A tryptophan sits on a helix near a run of lysines in this site on the target, TOG array regulator of axonemal microtubules protein 2-like, from Passeriformes. The binder is an antibody Fv. All structures here are computed models, and all outcomes are predictions drawn from them.

Target: MKEFSHQWSQLSGQALLDVAECIAELVEWVYARSPEVVQRYALPVLWSFLDNKALPVRSANIRTVATKLALALYEAMGNKLKKCAASKPPHMRENLSNILYC

Starting design: VH: QVQLVQSGGEVKKPGASVKVSCKASGYTFTDYAISWVRQAPGQGLEWMGWINTYNGNTNYEQKFQGRVTMTTDTSTGTAYMELRSLTSDDTAVYYCARGQPGDDKSRPPSDMDVWGQGTTVTVSS VL: DIQLTQSPDSLAVSLGERATINCKSSQSLLDDFLEENLLAWYQQKPGQPPKLLIYWASYRESGVPDRFSGSGSGTDFTLTISSLQAEDVAVYYCQQHFKTPTTFGGGTKVDIK

Folding the sequences together gives this model.
């Protein structure tokens, strides 16, 4: 997890989607043991997806992976995820809200 | 155990400066912002500003702009607040507290879930 | 800047009785995207730092007794201690973190009658 998550800013295309899906599958287990690992390595991946202002109109595959990751993080972190998002730009907060409340 | 441990109390003369340290332990220092809050004897809480521990950016309350400097040493997980040109009005207990980082425009740090024990600064002539 | 006005400045309440503290904001503290009010309540006992009790107006911080509850939305908020205990003698502060600069209410001192 750490090696892939550490380099997420250099990933694109299918590799980023694969990393994000892997993170989503592991996040609940990792958060229970090491919350700081999730916050340090998983959240930046989520923010990368949410920062895309065209996310609502992107391909269904990209939206599906972003949704899976966000819901997995919310299941593990609860309000802590929303606290971390509170300082993000409006478009990122809007994208997150659309995922969590849809 | 998550905690913030501050430097000891100080007695200063008007015109001097004071630098208070705040040592974080039990968590990843760069994940949380540090705010500084002071409390004059018998008075309420007064927010002074915050520092983003990841990038070093600061936001100071207007009252302290030009007199306060907030810094960090990420290698030791320590935040510092320096207040210059002290007057008797600066006699207070100074607290550091952590919260989720704000932004550098409009959103301050979140609620403060961990506080230091406080540092008493007395300014007398 | 957002001003927070607490009332009363002080109150005395018999052990086991209800204490009610109000906080009024000059502007709405509701974040429309998060759908949460960005207001916190702190307890400060003599000689101690403040301690977080309630975040986002109504959520109890971990380890806080359930006799503490927060309510309200927008501009009007309330902290309630349902059955006052001896260890609850303190000053209580509200804080908004909706807009820079973050601000505190003036405090409400709670004593046992």
């Amino acid at each position: 997890m750490k090696e892939f998550s550490h380099q997420w800013s250099q990933l694109s295309g299918q590799a980023l989607l694969d990393v994000a899906e892997c993170i989503a599958e592991l996040v609940e287990w990792v958060y229970a043991r090491s919350p700081e690992v999730v916050q340090r390595y998983a959240l930046p991946v989520l923010w990368s997806f949410l920062d895309n202002k065209a996310l609502p109109v992107r391909s269904a595959n990209i939206r599906t992976v972003a949704t899976k990751l966000a819901l997995a993080l919310y299941e593990a972190m609860g309000n802590k995820l929303k606290k971390c998002a509170a300082s993000k730009p409006p478009h990122m907060r809007e994208n997150l809200s659309n995922i969590l409340y849809c | 155990q998550v905690q913030l441990v501050q430097s000891g109390g100080e007695v200063k003369k008007p015109g001097a400066s004071v630098k208070v340290s705040c040592k974080a332990s039990g968590y990843t220092f760069t994940d949380y912002a540090i705010s500084w809050v002071r409390q004059a004897p018998g008075q309420g809480l007064e927010w002074m500003g915050w520092i983003n521990t990841y990038n070093g950016n600061t936001n100071y309350e207007q009252k302290f702009q030009g007199r306060v400097t907030m810094t960090t040493d990420t290698s030791t997980g320590t935040a510092y607040m320096e207040l210059r040109s002290l007057t008797s009005d600066d006699t207070a207990v100074y607290y550091c507290a952590r919260g989720q980082p704000g932004d550098d425009k409009s959103r301050p740090p979140s609620d403060m879930d961990v506080w230091g024990q406080g540092t008493t600064v007395t300014v007398s002539s | 800047d957002i001003q927070l006005t607490q009332s009363p400045d002080s109150l005395a309440v018999s052990l086991g009785e209800r204490a009610t503290i109000n906080c009024k904001s000059s502007q709405s503290l509701l974040d429309d995207f998060l759908e949460e009010n960005l207001l916190a309540w702190y307890q400060q006992k003599p000689g101690q730092p403040p301690k977080l009790l309630i975040y986002w107006a109504s959520y109890r911080e971990s380890g806080v007794p359930d006799r503490f509850s927060g309510s309200g939305s927008g501009t009007d908020f309330t902290l309630t201690i349902s059955s006052l205990q001896a260890e609850d003698v303190a000053v209580y502060y509200c804080q908004q973190h909706f807009k820079t600069p973050t601000t505190f209410g003036g405090g409400t001192k709670v004593d046992i009658k």

H: and L: mark the binder's heavy and light chains, and target residues have no prefix. Numbering is sequential along each chain.

H:R107, in CDR-H3, hydrogen-bonds to the A86 backbone and rests against S87, near the like-charged R93. Would H:R107→T disrupt binding to the target?

Prediction: Yes, binding is weakened. Threonine makes no lasting contact, and salt bridges to R40 and R93 disappear elsewhere. Losing this foothold probably lets the binder shift, outweighing any relief from charge repulsion.

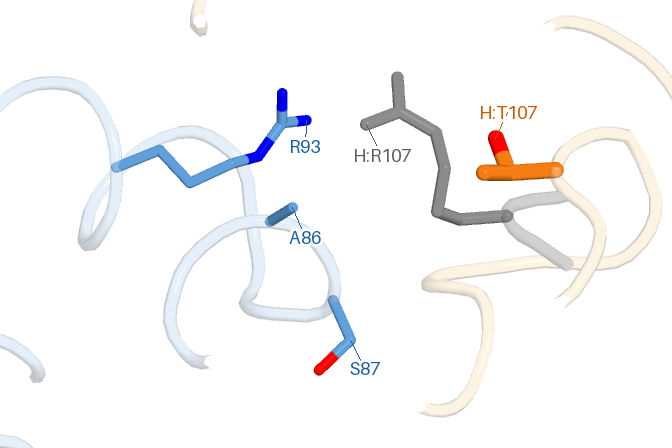
H:R107→T near A86, S87 and R93, with the old side chain gray, the new one orange and target residues blue. Here and below, any dashes link polar atoms that lie close in one sampled model; a bond that most other predictions lack is treated as absent in the text.

H:D103 in CDR-H3 grazes S87. In CDR-L1, L:D31 pairs with R93 and L:L34 touches A86, while framework L:Y55 meets N79 and K83. Is binding gained or reduced with H:D103→S, L:D31→S, L:L34→M and L:Y55→W?

Prediction: Greatly reduced. The model finds no reliable placement for the binder, so contacts cannot show which swap is responsible.

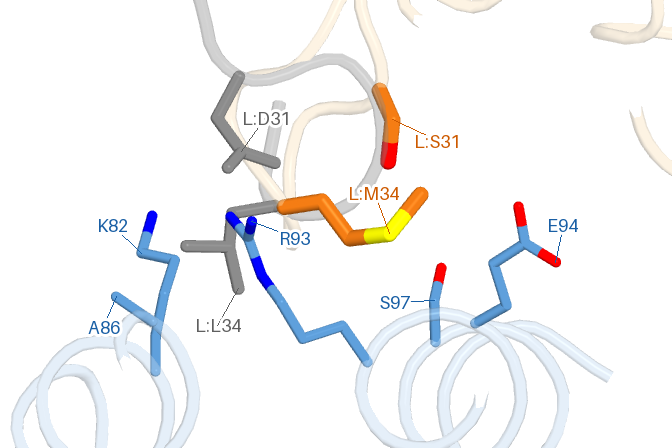
L:L34→M and L:D31→S near K82, A86 and R93.

In CDR-H1, H:T30 and H:Y32 hydrogen-bond to R40 and K80 respectively. H:R107 holds A86 and S87, and L:W56 in CDR-L2 covers N79, K82 and K83. Should we expect a design with H:T30→V, H:Y32→A, H:R107→M and L:W56→V to keep, gain or lose binding?

Prediction: Likely to lose binding, by a wide margin. No convincing complex forms, perhaps because several hydrogen-bonding groups and a broad aromatic surface go at once.

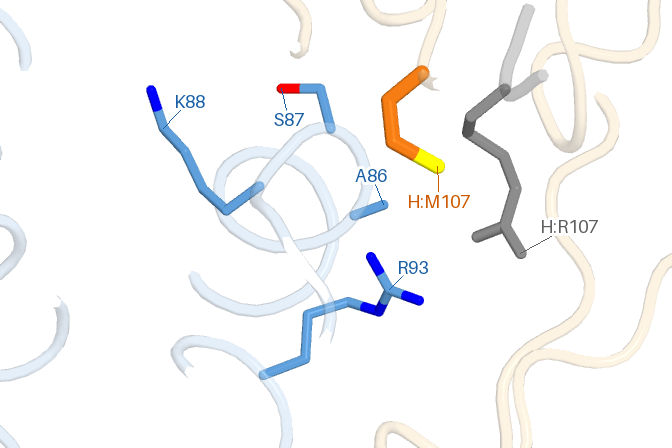
H:R107→M near A86, S87, K88 and R93.

H:K105 and H:P108 in CDR-H3, L:E35 in CDR-L1 and L:K99 in CDR-L3 have no consistent target contact. Will H:K105→W, H:P108→Y, L:E35→R and L:K99→I let the binder engage the target more strongly?

Prediction: Yes, more strongly. This replaces the start as the best design so far. H:W105 nestles among P44, W47, S48, D51, K88 and M92, hydrogen-bonding to D51. H:Y108 lies against S87 and K88, L:R35 meets Y101, and L:I99 stays unengaged. H:D103 gains a salt bridge to K88, while H:R107 gives up its earlier contacts. The newly buried surface plausibly explains the gain, though no swap is tested alone.

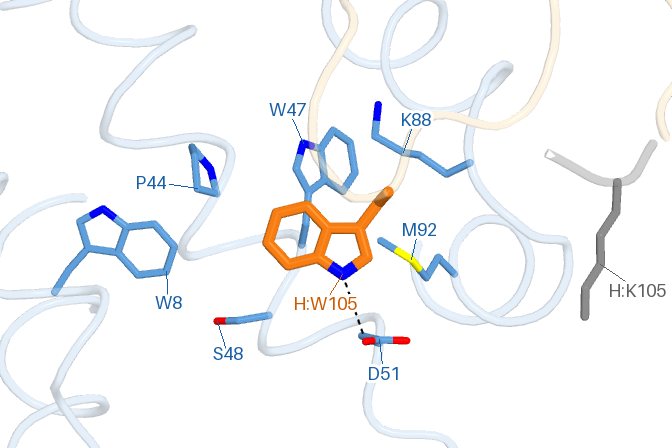
H:K105→W near W47, D51, K88 and M92, with the old binder laid onto the new pose.

H:D103 now hydrogen-bonds to W47 and pairs with K88, while L:E36 in CDR-L1 forms a salt bridge with K82. What's the effect of H:D103→Y and L:E36→W on binding?

Prediction: Negative, and strongly so. The binder has no dependable pose. Aromatic rings probably cannot replace the acids that balance these two lysines.

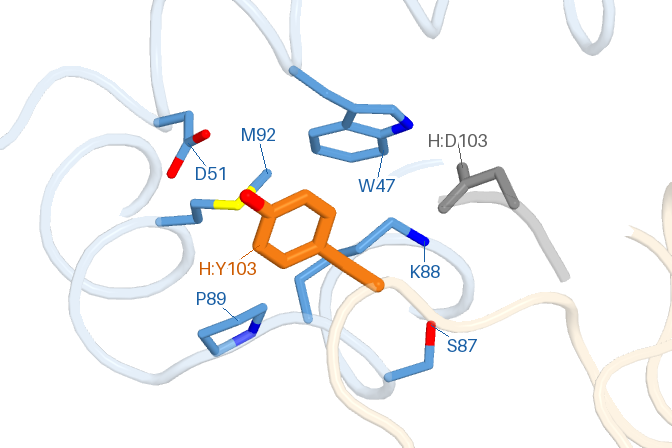
H:D103→Y near W47, D51 and K88, with the variant laid onto the earlier design's pose.

Alongside H:D103's hold on W47 and K88, H:R107 now touches P89 and bonds backbone to backbone with S87. Could you check whether H:D103→I with H:R107→S gives the target a stronger partner than the best design so far?

Prediction: No, a weaker one. Isoleucine only brushes S87, and serine has no stable contact. H:D104 takes over the K88 salt bridge, apparently without making up for the losses.

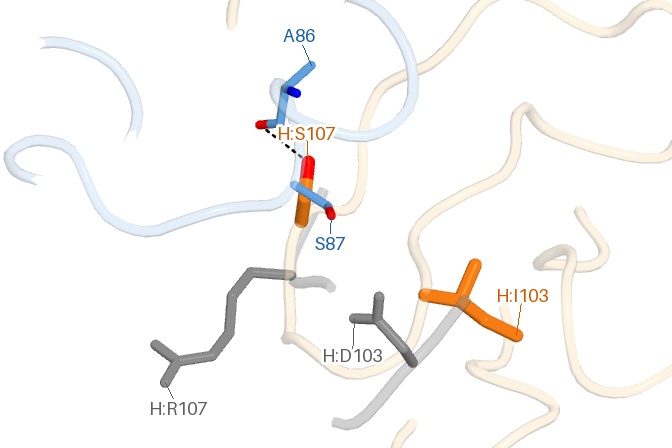
H:D103→I and H:R107→S near A86 and S87, with the old binder laid onto the new pose.

H:Y32 hydrogen-bonds to K80, and L:D31 pairs with R93. In CDR-H3, H:Q100 leans on K83 and H:S106 hydrogen-bonds to S87 and K88. Would H:Y32→R, H:Q100→L, H:S106→T and L:D31→Y disrupt binding?

Prediction: Yes, binding is weakened. H:L100 still touches K83, but H:R32 loses K80 and H:T106 keeps only the K88 bond. L:Y31 trades the salt bridge for packing and a hydrogen bond with R93, which L:F33 no longer touches. The cost may lie in these accumulated polar losses.

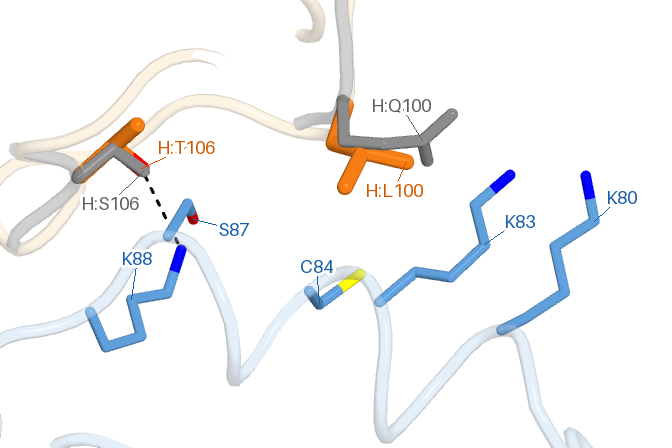
H:Q100→L and H:S106→T near K83, S87 and K88.

H:R107 and H:Y108 both bond to the S87 backbone, with the tyrosine lying against S87 and K88. H:D111 in CDR-H3 pairs with K83, and L:Y59 in CDR-L2 rests on N79. Is binding gained or reduced with H:R107→E, H:Y108→A, H:D111→E and L:Y59→H?

Prediction: Reduced. H:E107 keeps the arginine's contacts despite its reversed charge, but the other new residues scarcely reach their partners. The lost K83 salt bridge suggests that an acid's length matters as well as its charge.

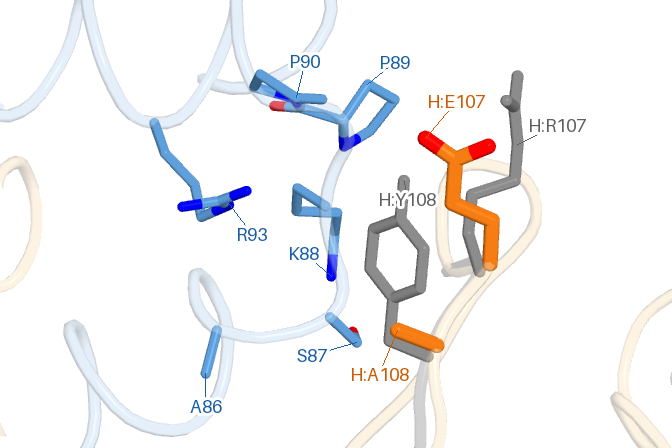
H:Y108→A and H:R107→E near S87, K88 and P89.

H:W105 fills the patch around W47, D51 and M92, and L:Y59 rests on N79. Is a design with H:W105→S and L:Y59→H expected to keep, gain or lose binding?

Prediction: Likely to lose a great deal. Serine hydrogen-bonds to K88 and histidine to N79, but the tryptophan's broad packing is gone. That seems the larger cost, since the previous design also carries L:H59 and suffers less.

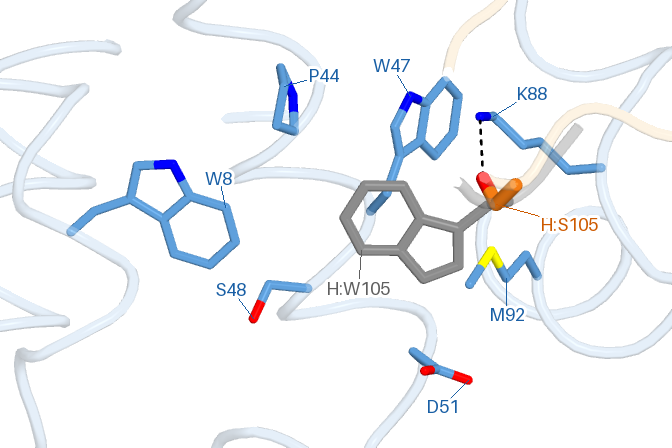
H:W105→S near W47, D51, K88 and M92.

Consider L:Y59 and its contact with N79 alone. Will L:Y59→N let the binder engage the target more strongly?

Prediction: No, less strongly. Asparagine hydrogen-bonds to N79 and H:Y108 picks up R93, but H:D31 loses its R40 salt bridge and H:W105 comes off K88. Tyrosine's packing seems to suit this spot better than a small polar group.

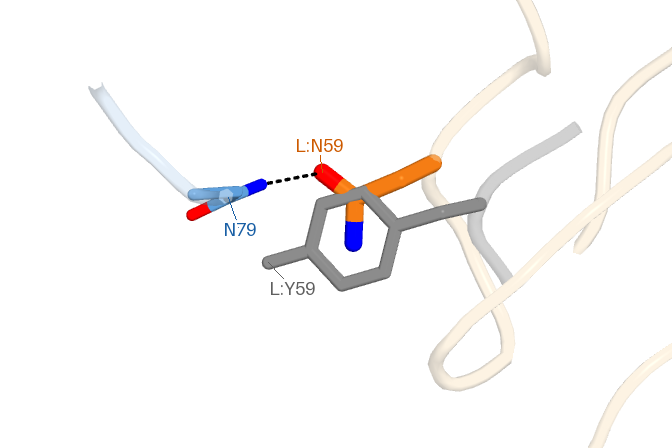
L:Y59→N beside N79.

Framework L:Y55 hydrogen-bonds to N79 and lies against K83. What's the effect of L:Y55→R on binding?

Prediction: Negative, severely so. This swap alone leaves the model without a trustworthy complex. Arginine removes the ring and would bring positive charge beside K83, and either change could be the cause.

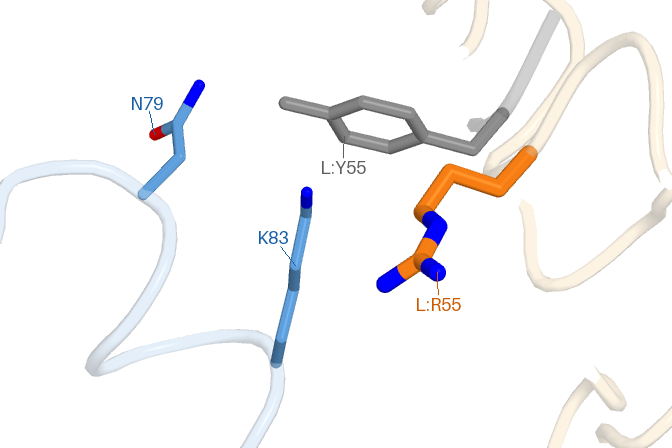
L:Y55→R beside N79 and K83.

H:D31 in CDR-H1 forms a salt bridge with R40, and H:R107 contacts P89 and the S87 backbone. Can you tell whether H:D31→Y with H:R107→Y gives the target a stronger partner than the best design so far?

Prediction: Yes, a stronger partner, and both swaps carry forward. H:Y31 lies against E36 and R40, and H:T28 gains a hydrogen bond to E36, although H:Y32 loses K80. H:Y107 keeps the arginine's contacts. Ring packing in CDR-H1 may outweigh the salt bridge, but the two swaps' effects cannot be separated.

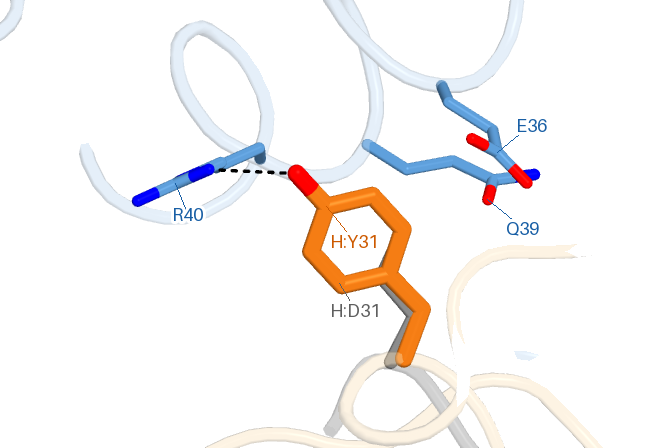
H:D31→Y near E36, Q39 and R40.

H:W105 touches W47, K88 and M92, and H:Y108 touches S87 and K88. L:D31 pairs with R93, while L:Y55 bonds to N79 and leans on K83. Would H:W105→S, H:Y108→F, L:D31→Y and L:Y55→F disrupt binding?

Prediction: Yes, binding is badly disrupted. No credible pose emerges. Removing the tryptophan, an acid and the tyrosine hydroxyls together probably strips away too many anchors.

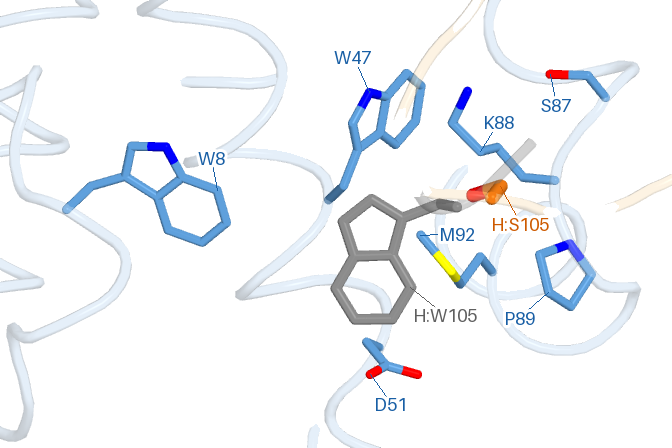
H:W105→S near W47, K88 and M92, with the variant laid onto the earlier design's pose.

H:Q100 rests against K83 and hydrogen-bonds to its backbone. Is binding gained or reduced with H:Q100→P?

Prediction: Gained, making this the best design so far. Proline sits against S87, and H:Y108 regains its backbone bond to that residue. Because proline restricts the backbone, it may hold CDR-H3 in a shape that fits the target.

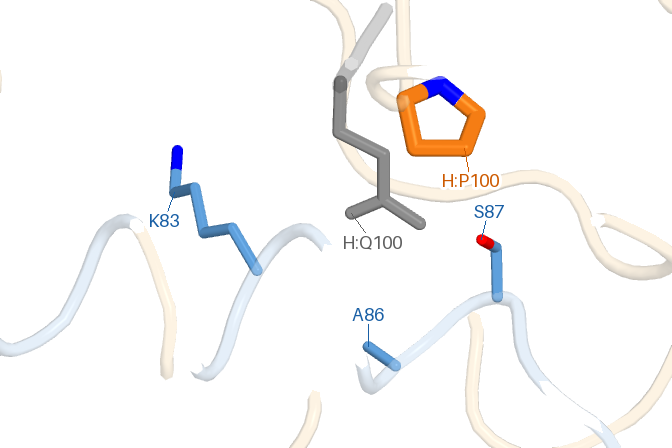
H:Q100→P near K83, A86 and S87.

H:Y27 in CDR-H1 grazes E36, H:D103 holds W47 and K88, and H:Y107 and H:Y108 run along S87 to P89. Would you expect H:Y27→R, H:D103→E, H:Y107→V and H:Y108→F to keep, gain or lose binding?

Prediction: Likely to lose binding heavily. H:V107 and H:F108 preserve their contacts, but H:R27 and H:E103 find no regular partner. H:T28 and H:Y31 let go of E36, and new contacts with Q39 and K83 do not compensate. A poorly fitting longer acid and a shifted CDR-H1 are both plausible causes.

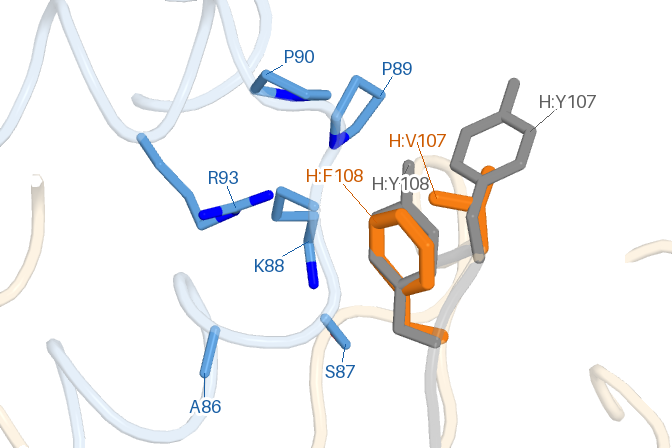
H:Y108→F and H:Y107→V near S87, K88 and P89.

The best design overall carries H:D31→Y, H:Q100→P, H:K105→W, H:R107→Y, H:P108→Y, L:E35→R and L:K99→I. It is predicted to bind far better than the start, with a confidently modelled interface.

Final design: VH: QVQLVQSGGEVKKPGASVKVSCKASGYTFTYYAISWVRQAPGQGLEWMGWINTYNGNTNYEQKFQGRVTMTTDTSTGTAYMELRSLTSDDTAVYYCARGPPGDDWSYYPSDMDVWGQGTTVTVSS VL: DIQLTQSPDSLAVSLGERATINCKSSQSLLDDFLRENLLAWYQQKPGQPPKLLIYWASYRESGVPDRFSGSGSGTDFTLTISSLQAEDVAVYYCQQHFITPTTFGGGTKVDIK

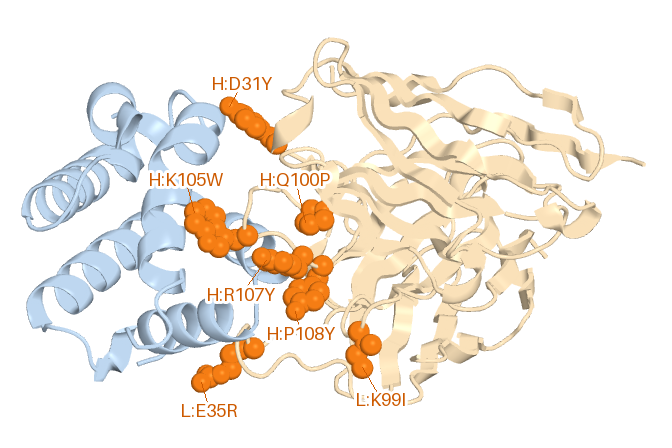
The final complex, with the target pale blue, the binder pale orange and side chains that differ from the start as orange spheres.

The predictions favor a CDR-H3 that combines aromatic bulk with short polar side chains. That means tryptophan at H:105 against W47, D51 and M92, aspartates at H:103 and H:111 for K88 and K83, and serine at H:106. Proline at H:100 helps on its own. Tyrosines at H:107 and H:108 follow S87 to P89, partly through backbone bonds that other residues can also make.

Around this loop, the favored design places tyrosine at H:31 against E36 and R40, acids at L:31 and L:36 opposite R93 and K82, and L:F33, L:L34 and L:R35 along the helix leading to Y101. The rings of L:Y55, L:W56 and L:Y59 cover the surface from N79 to K83.

The predictions argue most directly against arginine at L:55, asparagine at L:59 and, in the starting pose, threonine at H:107. Combined swaps also suggest avoiding a small residue at H:105 and leaving the acids that face lysines unchanged, since even designs that include an aspartate-to-glutamate swap fare worse.